The target is a coil-containing protein from Pontosvirinae, or possibly one domain of it.

Target sequence: MVKQEIQLSKKYVTKAHNAEQAGHKFELLFPQFKRMRMRKTCALTGLPMTRENSTIDRLDNRLGYLPANSAGVRNDVNQLKGQMEKLVSQTPDVEWEHILRMVQRTMKAIKEQEHDNA

The site centres on a basic stretch running from helix into loop, with nonpolar patches and a further helix nearby. The binder is a 124-residue nanobody, numbered sequentially along its chain rather than by an antibody scheme.

Starting nanobody: QVQLQESGGGLVQAGGSLRLSCTVSGRTFSTIEEGWFRQAAGKGREFVAAMDGDGGNTYHTDSVKGRFTISKDSAKNTMYLQMNSLKPEDTAVYYCAHESIIWYRGGFYRITNWGQGTQVTVSS

Folding the sequences together gives this model.
């Protein structure tokens, strides 16, 4: 019996149980869950990840673990995203499109500064 | 809009080989992976192989590992599935797929775009 499959099966059951206790629907089949967890790169950032530092993220935190609302991500990225979601939800009139715009403008300014220094 | 066109399906005897092609147009920087799924008659669509959009890592379902190889030619915007040592249980309609994460109406969504499918039939 493959030890890695047992570990993935335990994580699958635990994830489903925790989702139901938190009131989130859990509609991932085990093959879907496994594929998301076995990615070598975070679906949100492209950064390297392993089975030990990955998790399944609900892309829209208002929805459950549906195949279309789930992705394999690095755990620290997921925690960062969660904090950003909380801050956005608590900030009147700020939506994710405004966060995108802020990041894009910041990155443009950084690139212009690097160009000037090069 | 992402558009996908498959080719290369057909009838082959067990033990034979086929190469499927998928031309992908309209990609954005939001691509998380591209790959192949298959659907046998009377069954659900199942994952076969994929290549992630960020690092060129490849993934294969266990039943095809060592027999199928996914690759791409970026200059031709074409993804390939080389299928060797084909078995009758590989008989299915093969779909290429493009997956991305987009922002729409206040949320992030994982979007899958599909090709039309190409039939692969493996005779015993």
């Amino acid at each position: 019996m493959v030890k890695q499959e047992i570990q993935l099966s335990k994580k699958y059951v635990t994830k489903a149980h925790n989702a139901e206790q938190a009131g989130h629907k859990f509609e991932l089949l085990f093959p879907q869950f496994k594929r998301m967890r076995m990615r070598k790169t975070c679906a949100l950032t492209g950064l390297p990840m392993t089975r030990e530092n990955s998790t399944i993220d609900r892309l829209d935190n208002r929805l459950g673990y549906l195949p279309a609302n789930s992705a394999g991500v690095r755990n620290d990225v997921n925690q960062l995203k969660g904090q950003m979601e909380k801050l956005v939800s608590q900030t009147p009139d700020v939506e994710w499109e405004h966060i995108l715009r802020m990041v894009q403008r910041t990155m443009k300014a950084i690139k212009e500064q690097e160009h000037d220094n090069a | 809009q992402v558009q996908l066109q498959e080719s290369g399906g057909g009838l082959v005897q067990a033990g034979g080989s086929l190469r499927l092609s998928c031309t992908v147009s309209g990609r954005t920087f939001s691509t998380i992976e591209e790959g192949w799924f298959r659907q046998a008659a009377g069954k659900g669509r199942e994952f076969v192989a994929a290549m992630d959009g960020d690092g060129g890592n490849t993934y294969h379902t266990d039943s095809v590992k060592g027999r199928f190889t996914i690759s791409k030619d970026s200059a031709k915007n074409t993804m390939y599935l080389q299928m060797n040592s084909l078995k009758p249980e590989d008989t299915a309609v093969y779909y290429c797929a493009h997956e991305s994460i987009i922002w729409y109406r206040g949320g992030f969504y994982r979007i899958t775009n599909w090709g039309q499918g190409t039939q692969v039939t493996v005779s015993s």

Every structure here is computed, and every verdict on binding comes from a prediction of the interface, not a measurement.

In the starting model, the nanobody's CDR1 and CDR2 meet the target between Arg35 and Gly46, while CDR3 reaches across to target Leu59, Ala68 and Trp96. Each trial makes its substitutions in the best nanobody so far, the incumbent.

## Trial 1: positions 108 and 109

Changing phenylalanine 108 to leucine and tyrosine 109 to lysine renders the binder stickier in the prediction. In CDR3, Leu108 keeps the phenylalanine's contact with target Leu59 but gives up target Lys81, so a smaller hydrophobe seems sufficient. Position 109 only grazes the target either way. Binder Ile32 gains a backbone hydrogen bond to target Arg39, which may contribute. This variant becomes the incumbent.

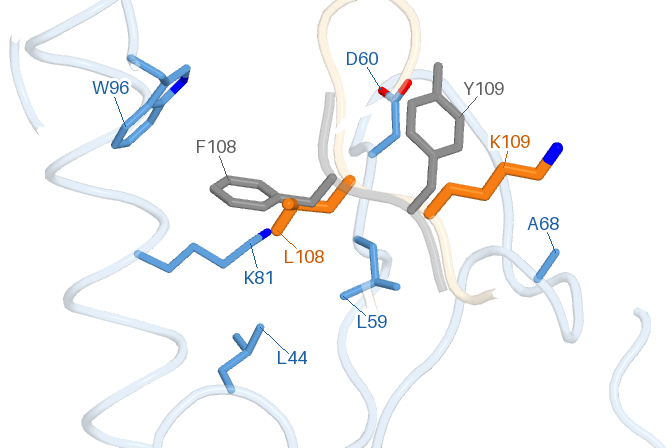
Phenylalanine 108 to leucine and tyrosine 109 to lysine near target Leu59, Ala68 and Lys81, with old side chains gray, new ones orange and target residues blue. Here and below, any dashes link polar atoms that lie close in one sampled model; a bond that most other predictions lack is treated as absent in the text.

## Trial 2: positions 54 and 101

Grafting aspartate 54 to threonine and isoleucine 101 to tyrosine onto the incumbent greatly loosens its predicted grip. Thr54 loses CDR2's contact with target Gly46, while Tyr101 in CDR3 spreads from target Ala43 onto Leu44 and Leu59. New polar contacts appear elsewhere, but two backbone hydrogen bonds go: binder Ile32 to target Arg39, and binder Arg110 to target Ala68. The larger ring may be pushing the loops out of register. Neither substitution is kept.

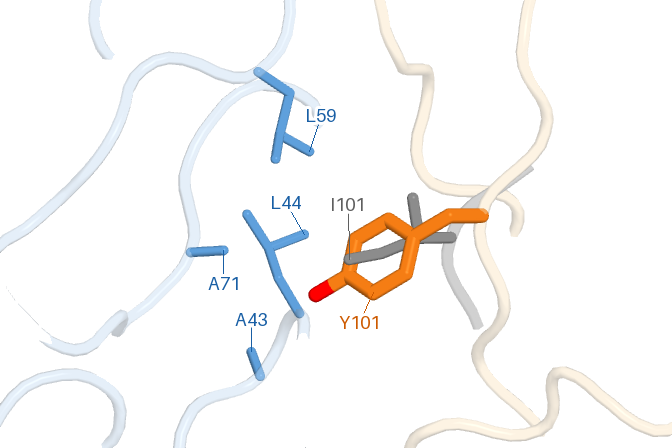
Isoleucine 101 to tyrosine beside target Ala43, Leu44 and Leu59.

## Trial 3: positions 59, 108 and 110

With tyrosine 59 to tryptophan, leucine 108 to glutamine and arginine 110 to tryptophan, the modelled hold slackens sharply. The variant has no reliable placement, so we can only ask what is disturbed. Binder Tyr59 lies against target Arg39 and Lys40, hydrogen bonding to the latter's backbone, and binder Arg110 bonds to the backbones of target Ala68 and Ser70. Tryptophans could crowd both spots, and glutamine is a polar partner for target Leu59. The incumbent stays.

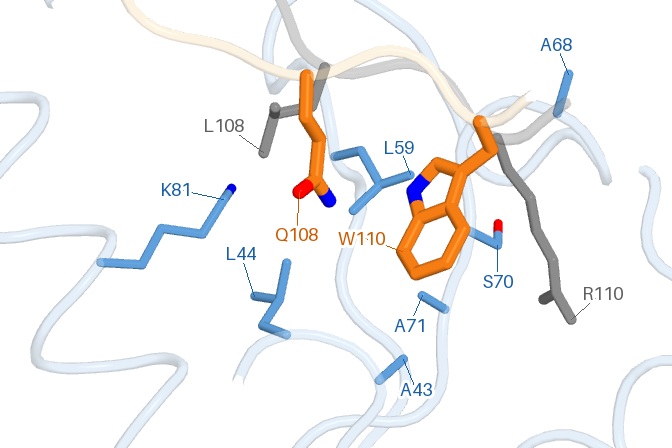
Arginine 110 to tryptophan and leucine 108 to glutamine, overlaid on the earlier pose near target Leu59, Ala68 and Ser70.

## Trial 4: positions 52, 54 and 106

Once aspartate 52 to asparagine, aspartate 54 to glutamate and glycine 106 to alanine are introduced, the nanobody is predicted to bind far more weakly. Its position becomes uncertain. In the incumbent, Asp52 hydrogen bonds to target Thr41, Asp54 rests on target Gly46, and Gly106 only brushes target Arg62. Asparagine can still hydrogen bond, but lacks a charge that probably suits this basic loop. All three are dropped.

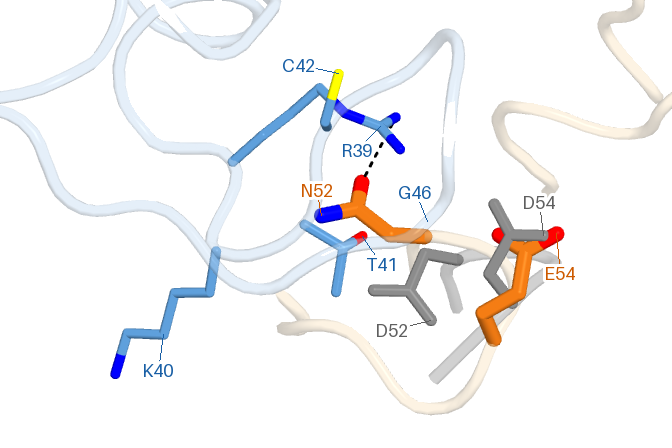
Aspartate 52 to asparagine and aspartate 54 to glutamate beside target Lys40, Thr41 and Gly46.

## Trial 5: positions 52, 57 and 103

Changing aspartate 52 to glycine, asparagine 57 to glutamine and tryptophan 103 to tyrosine leaves the modelled binder much less sticky. No dependable complex emerges. Glycine removes the side chain that bonds to target Thr41, while the other substitutions alter residues lying against target Lys40 and Trp96. The missing acid is a plausible cause, though not an isolated one. The incumbent stands.

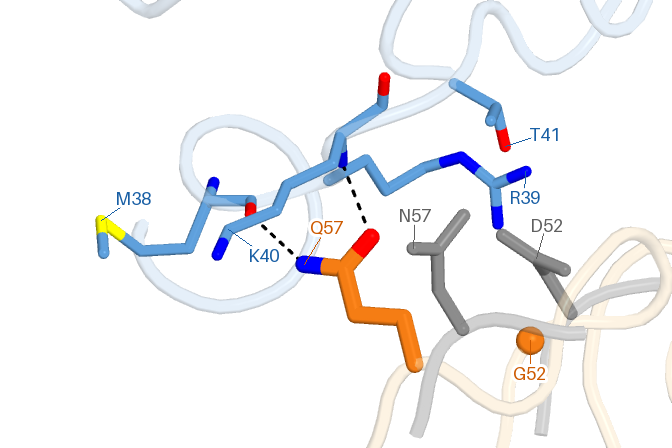
Asparagine 57 to glutamine and aspartate 52 to glycine near target Arg39, Lys40 and Thr41.

## Trial 6: positions 54, 103 and 104

Putting aspartate 54 to asparagine, tryptophan 103 to leucine and tyrosine 104 to alanine into the incumbent loosens its computed grip. Asn54 now only skims target Thr41 and Gly46. Leu103 still meets target Trp96 and adds Leu100, while position 104 has no lasting contact in either form. Despite extra packing elsewhere, binder Arg110 loses its backbone bond to target Ala68. That loss, or the missing ring against target Trp96, may explain the decline. Nothing carries forward.

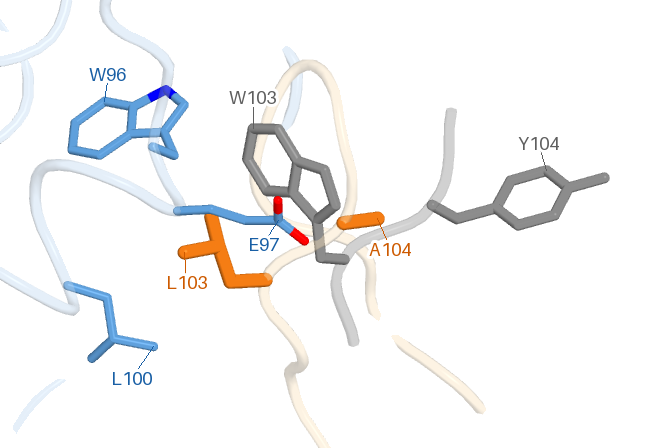
Tryptophan 103 to leucine and tyrosine 104 to alanine near target Trp96 and Leu100.

## Trial 7: positions 52, 107 and 108

When aspartate 52 to phenylalanine, glycine 107 to alanine and leucine 108 to aspartate are present, the predicted hold weakens greatly. The model cannot place this nanobody with confidence. Phenylalanine cannot reproduce the hydrogen bond to target Thr41, and aspartate would put a charge against target Leu59. Either mismatch could obscure any effect at position 107, where glycine scarcely reaches target Asp60 and Arg62. The incumbent remains.

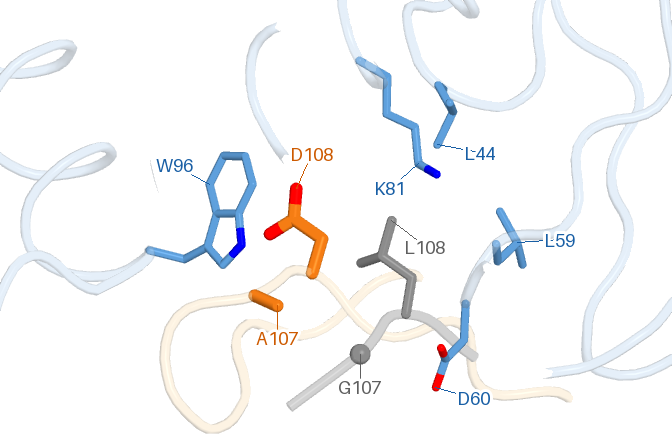
Leucine 108 to aspartate and glycine 107 to alanine, overlaid on the earlier pose near target Leu59 and Asp60.

## Trial 8: positions 32, 57 and 109

After isoleucine 32 to methionine, asparagine 57 to aspartate and lysine 109 to methionine, the nanobody is expected to be a much weaker binder. It has no settled orientation. In the incumbent, Ile32 of CDR1 packs against target Ala43, and methionine may fit there less well. An aspartate beside target Lys40 looks reasonable, and Lys109 is peripheral, so the contacts do not explain so large a fall. The variant is set aside.

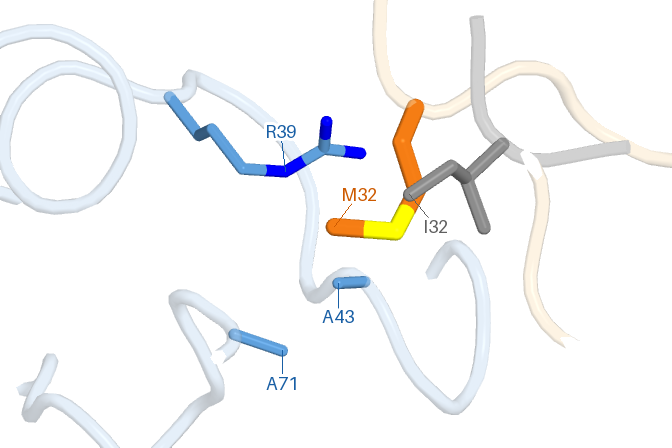
Isoleucine 32 to methionine beside target Arg39 and Ala43.

## Trial 9: positions 32, 59 and 109

Changing isoleucine 32 to valine, tyrosine 59 to histidine and lysine 109 to tryptophan makes the binder far less sticky in the calculation. The arrangement of the complex is unresolved. Valine offers less surface to target Ala43, histidine may fall short of the target Lys40 backbone, and tryptophan adds bulk at the interface's edge. Their effects cannot be separated, and none is retained.

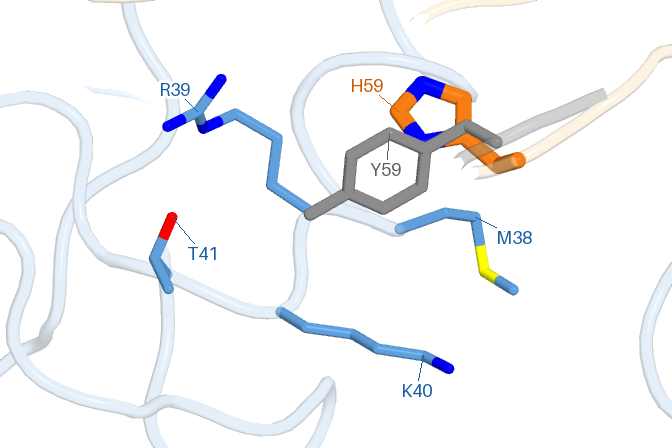
Tyrosine 59 to histidine, overlaid on the earlier pose near target Arg39 and Lys40.

## Trial 10: positions 32 and 108

Grafting on isoleucine 32 to aspartate and leucine 108 to lysine loosens the predicted grip severely. There is no trustworthy pose to inspect. Both substitutions put charges where hydrophobes meet the target, at its Ala43 and Leu59, and shedding water from those charges would probably be costly. The incumbent is unchanged.

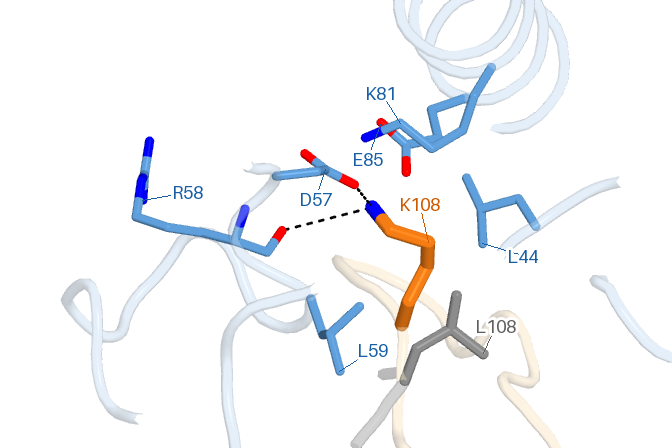
Leucine 108 to lysine near target Leu44, Leu59 and Lys81.

## Trial 11: positions 52, 99 and 101

With aspartate 52 to lysine, glutamate 99 to aspartate and isoleucine 101 to phenylalanine in place, the computed hold falls away steeply. The docking is again doubtful. Lys52 would bring positive charge toward target Arg39 and Lys40. In CDR3, Asp99 shortens an acid that hardly reaches target Arg35, and Phe101 may crowd target Ala43, as the tyrosine perhaps does. All three are discarded.

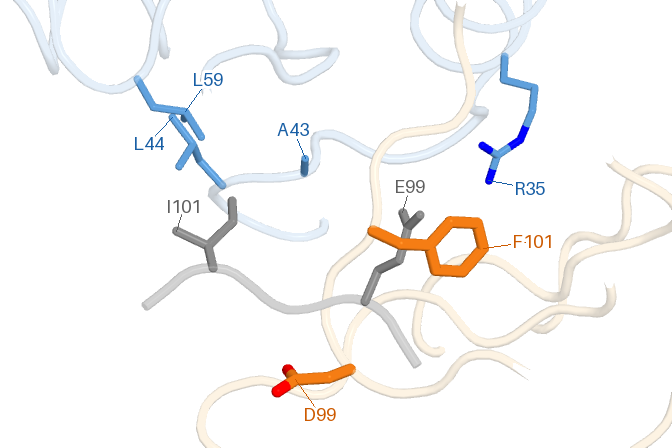
Isoleucine 101 to phenylalanine and glutamate 99 to aspartate, overlaid on the earlier pose near target Arg35, Ala43 and Leu44.

## Trial 12: positions 52, 54 and 107

Once aspartate 52 to glutamate, aspartate 54 to isoleucine and glycine 107 to alanine are introduced, the nanobody becomes a tighter binder in the model. The longer Glu52 keeps the hydrogen bond to target Thr41, adds bonds to the backbones of target Lys40 and Thr41, and lies along target Arg39 and Lys40. Ile54 still covers target Gly46, and Ala107 now rests against target Asp60. Binder Ile101 picks up target Leu44, while binder Tyr59 stops packing against target Lys40.

The glutamate's reach is an attractive explanation, but the credit belongs to the set. Ala107 also appears in trial 7, suggesting that its companions cause the trouble there. This is the new incumbent.

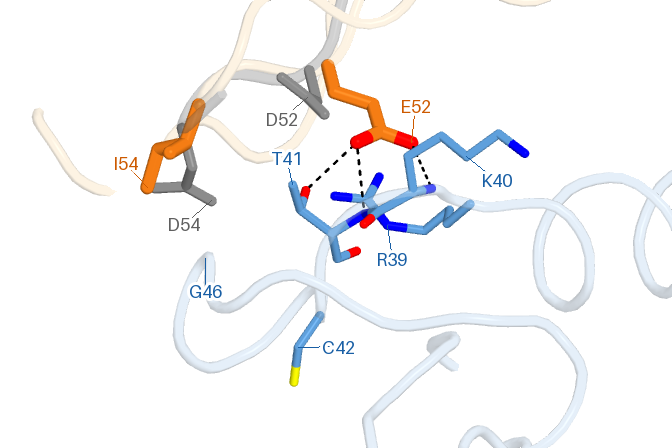
Aspartate 52 to glutamate and aspartate 54 to isoleucine beside target Arg39, Lys40, Thr41 and Gly46.

## Trial 13: positions 33 and 52

Changing glutamate 33 to glycine and glutamate 52 to isoleucine renders the binder much less sticky, by prediction. No convincing binding mode survives. Glycine removes CDR1's salt bridges to target Arg35 and Arg39, and isoleucine cannot make the glutamate's hydrogen bonds to target Lys40 and Thr41. The basic stretch thus loses two acidic partners, the likely cause. Both glutamates stay.

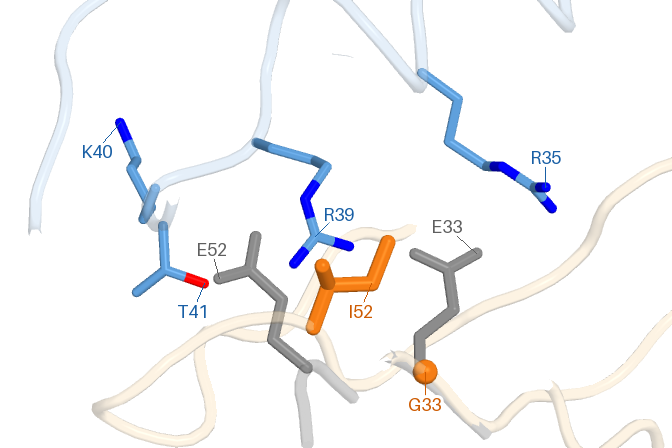
Glutamate 52 to isoleucine and glutamate 33 to glycine, overlaid on the earlier pose near target Arg35, Arg39, Lys40 and Thr41.

## Trial 14: positions 103, 107 and 110

Bringing tryptophan 103 to valine, alanine 107 to isoleucine and arginine 110 to methionine into the incumbent greatly loosens its modelled grip. Val103 scarcely reaches target Trp96, while Ile107 keeps the contact with target Asp60. Met110 lies against target Leu59 and Ala68 but lacks the arginine's hydrogen bonds to the target's Ala68 and Ser70 backbones, and binder Ile101 leaves target Leu44. Removing the like-charge pairing with target Arg35 apparently does not make up for these losses. The incumbent holds.

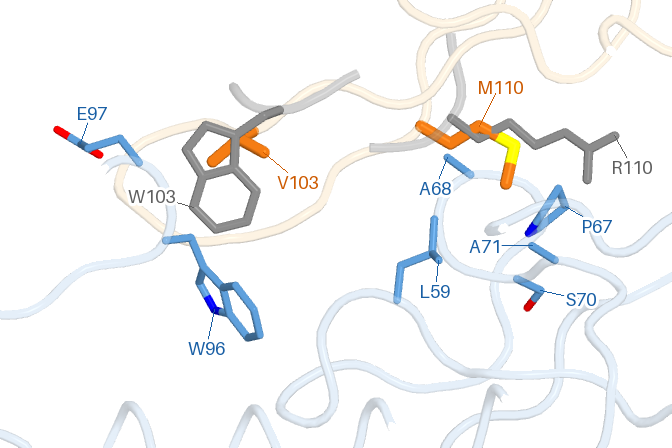
Arginine 110 to methionine and tryptophan 103 to valine near target Leu59, Ala68, Ser70 and Trp96.

## Trial 15: positions 107, 108 and 109

Given alanine 107 to phenylalanine, leucine 108 to lysine and lysine 109 to serine, the hold is predicted to loosen drastically. The nanobody's location is unclear. Phenylalanine may be too large beside target Asp60, and lysine again replaces the hydrophobe on target Leu59, this patch lying near the target's own Lys81. Position 109 has little contact to lose. None is adopted.

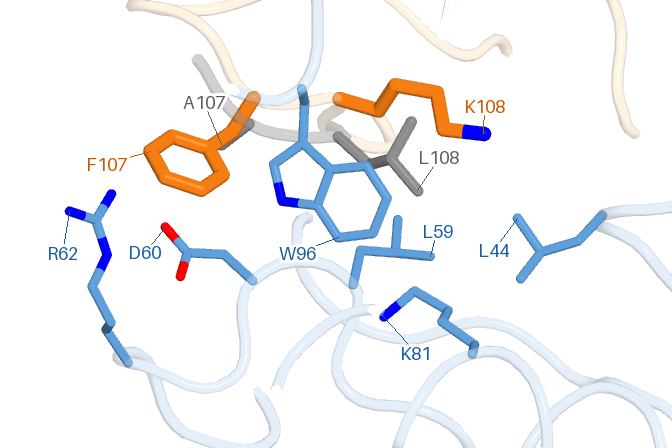
Leucine 108 to lysine and alanine 107 to phenylalanine near target Leu59, Asp60 and Lys81.

## Trial 16: positions 33, 53 and 103

After glutamate 33 to aspartate, glycine 53 to valine and tryptophan 103 to phenylalanine, the nanobody is computed to bind more tightly. Asp33 preserves both salt bridges to target Arg35 and Arg39, and Phe103 keeps a ring against target Trp96. Position 53 in CDR2 makes no persistent contact before or after, and binder Ile32 loses its backbone bond to target Arg39. The contacts therefore do not account for the gain. All three carry forward.

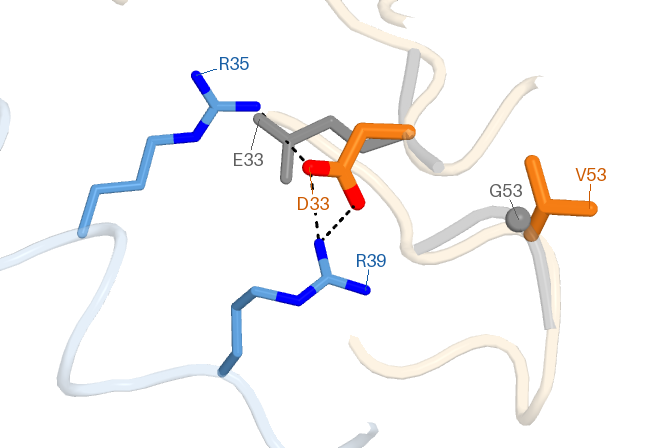
Glutamate 33 to aspartate and glycine 53 to valine near target Arg35 and Arg39.

## What the target wants

The best design overall is that of trial 16, which includes the substitutions from trials 1 and 12. It is predicted to bind far better than the starting nanobody, with a confidently modelled interface.

Final nanobody: QVQLQESGGGLVQAGGSLRLSCTVSGRTFSTIDEGWFRQAAGKGREFVAAMEVIGGNTYHTDSVKGRFTISKDSAKNTMYLQMNSLKPEDTAVYYCAHESIIFYRGALKRITNWGQGTQVTVSS

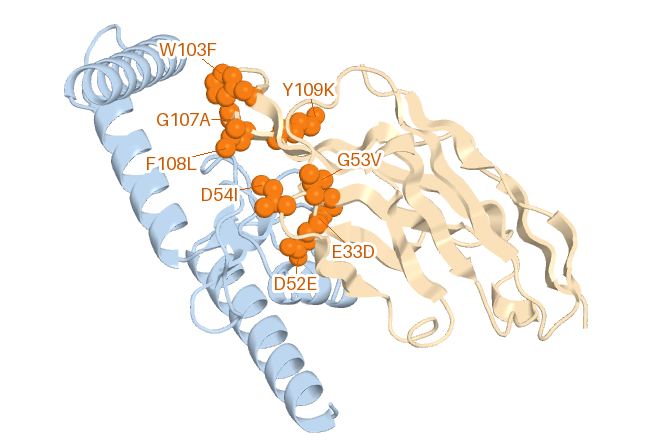
The final complex, with the target pale blue, the binder pale orange and side chains that differ from the start as orange spheres.

Because substitutions always come in groups, preferences at single positions are inferences. The predictions favor acids facing the target's basic stretch: aspartate or glutamate at binder position 33 for target Arg35 and Arg39, and glutamate at 52 for the loop around target Lys40 and Thr41. Every variant without an acid at 52 fares far worse. In the final model, binder Glu99 also pairs with target Arg35, against which binder Phe47 and Tyr59 pack, and framework Asp62 pairs with target Lys34.

Around these charges, the predictions favor moderate hydrophobes on the binder: Ile32 and Ile101 over target Ala43, Ile54 on target Gly46, and Leu108 on target Leu59. They also favor phenylalanine or tryptophan at 103 against target Trp96, a small alanine at 107, and Arg110 bonding to the target backbone at Ala68 and Ser70. They argue against polar or charged side chains at 108, aromatic bulk at 101, and extra packing bought at the cost of the hydrogen bonds made by binder Arg110.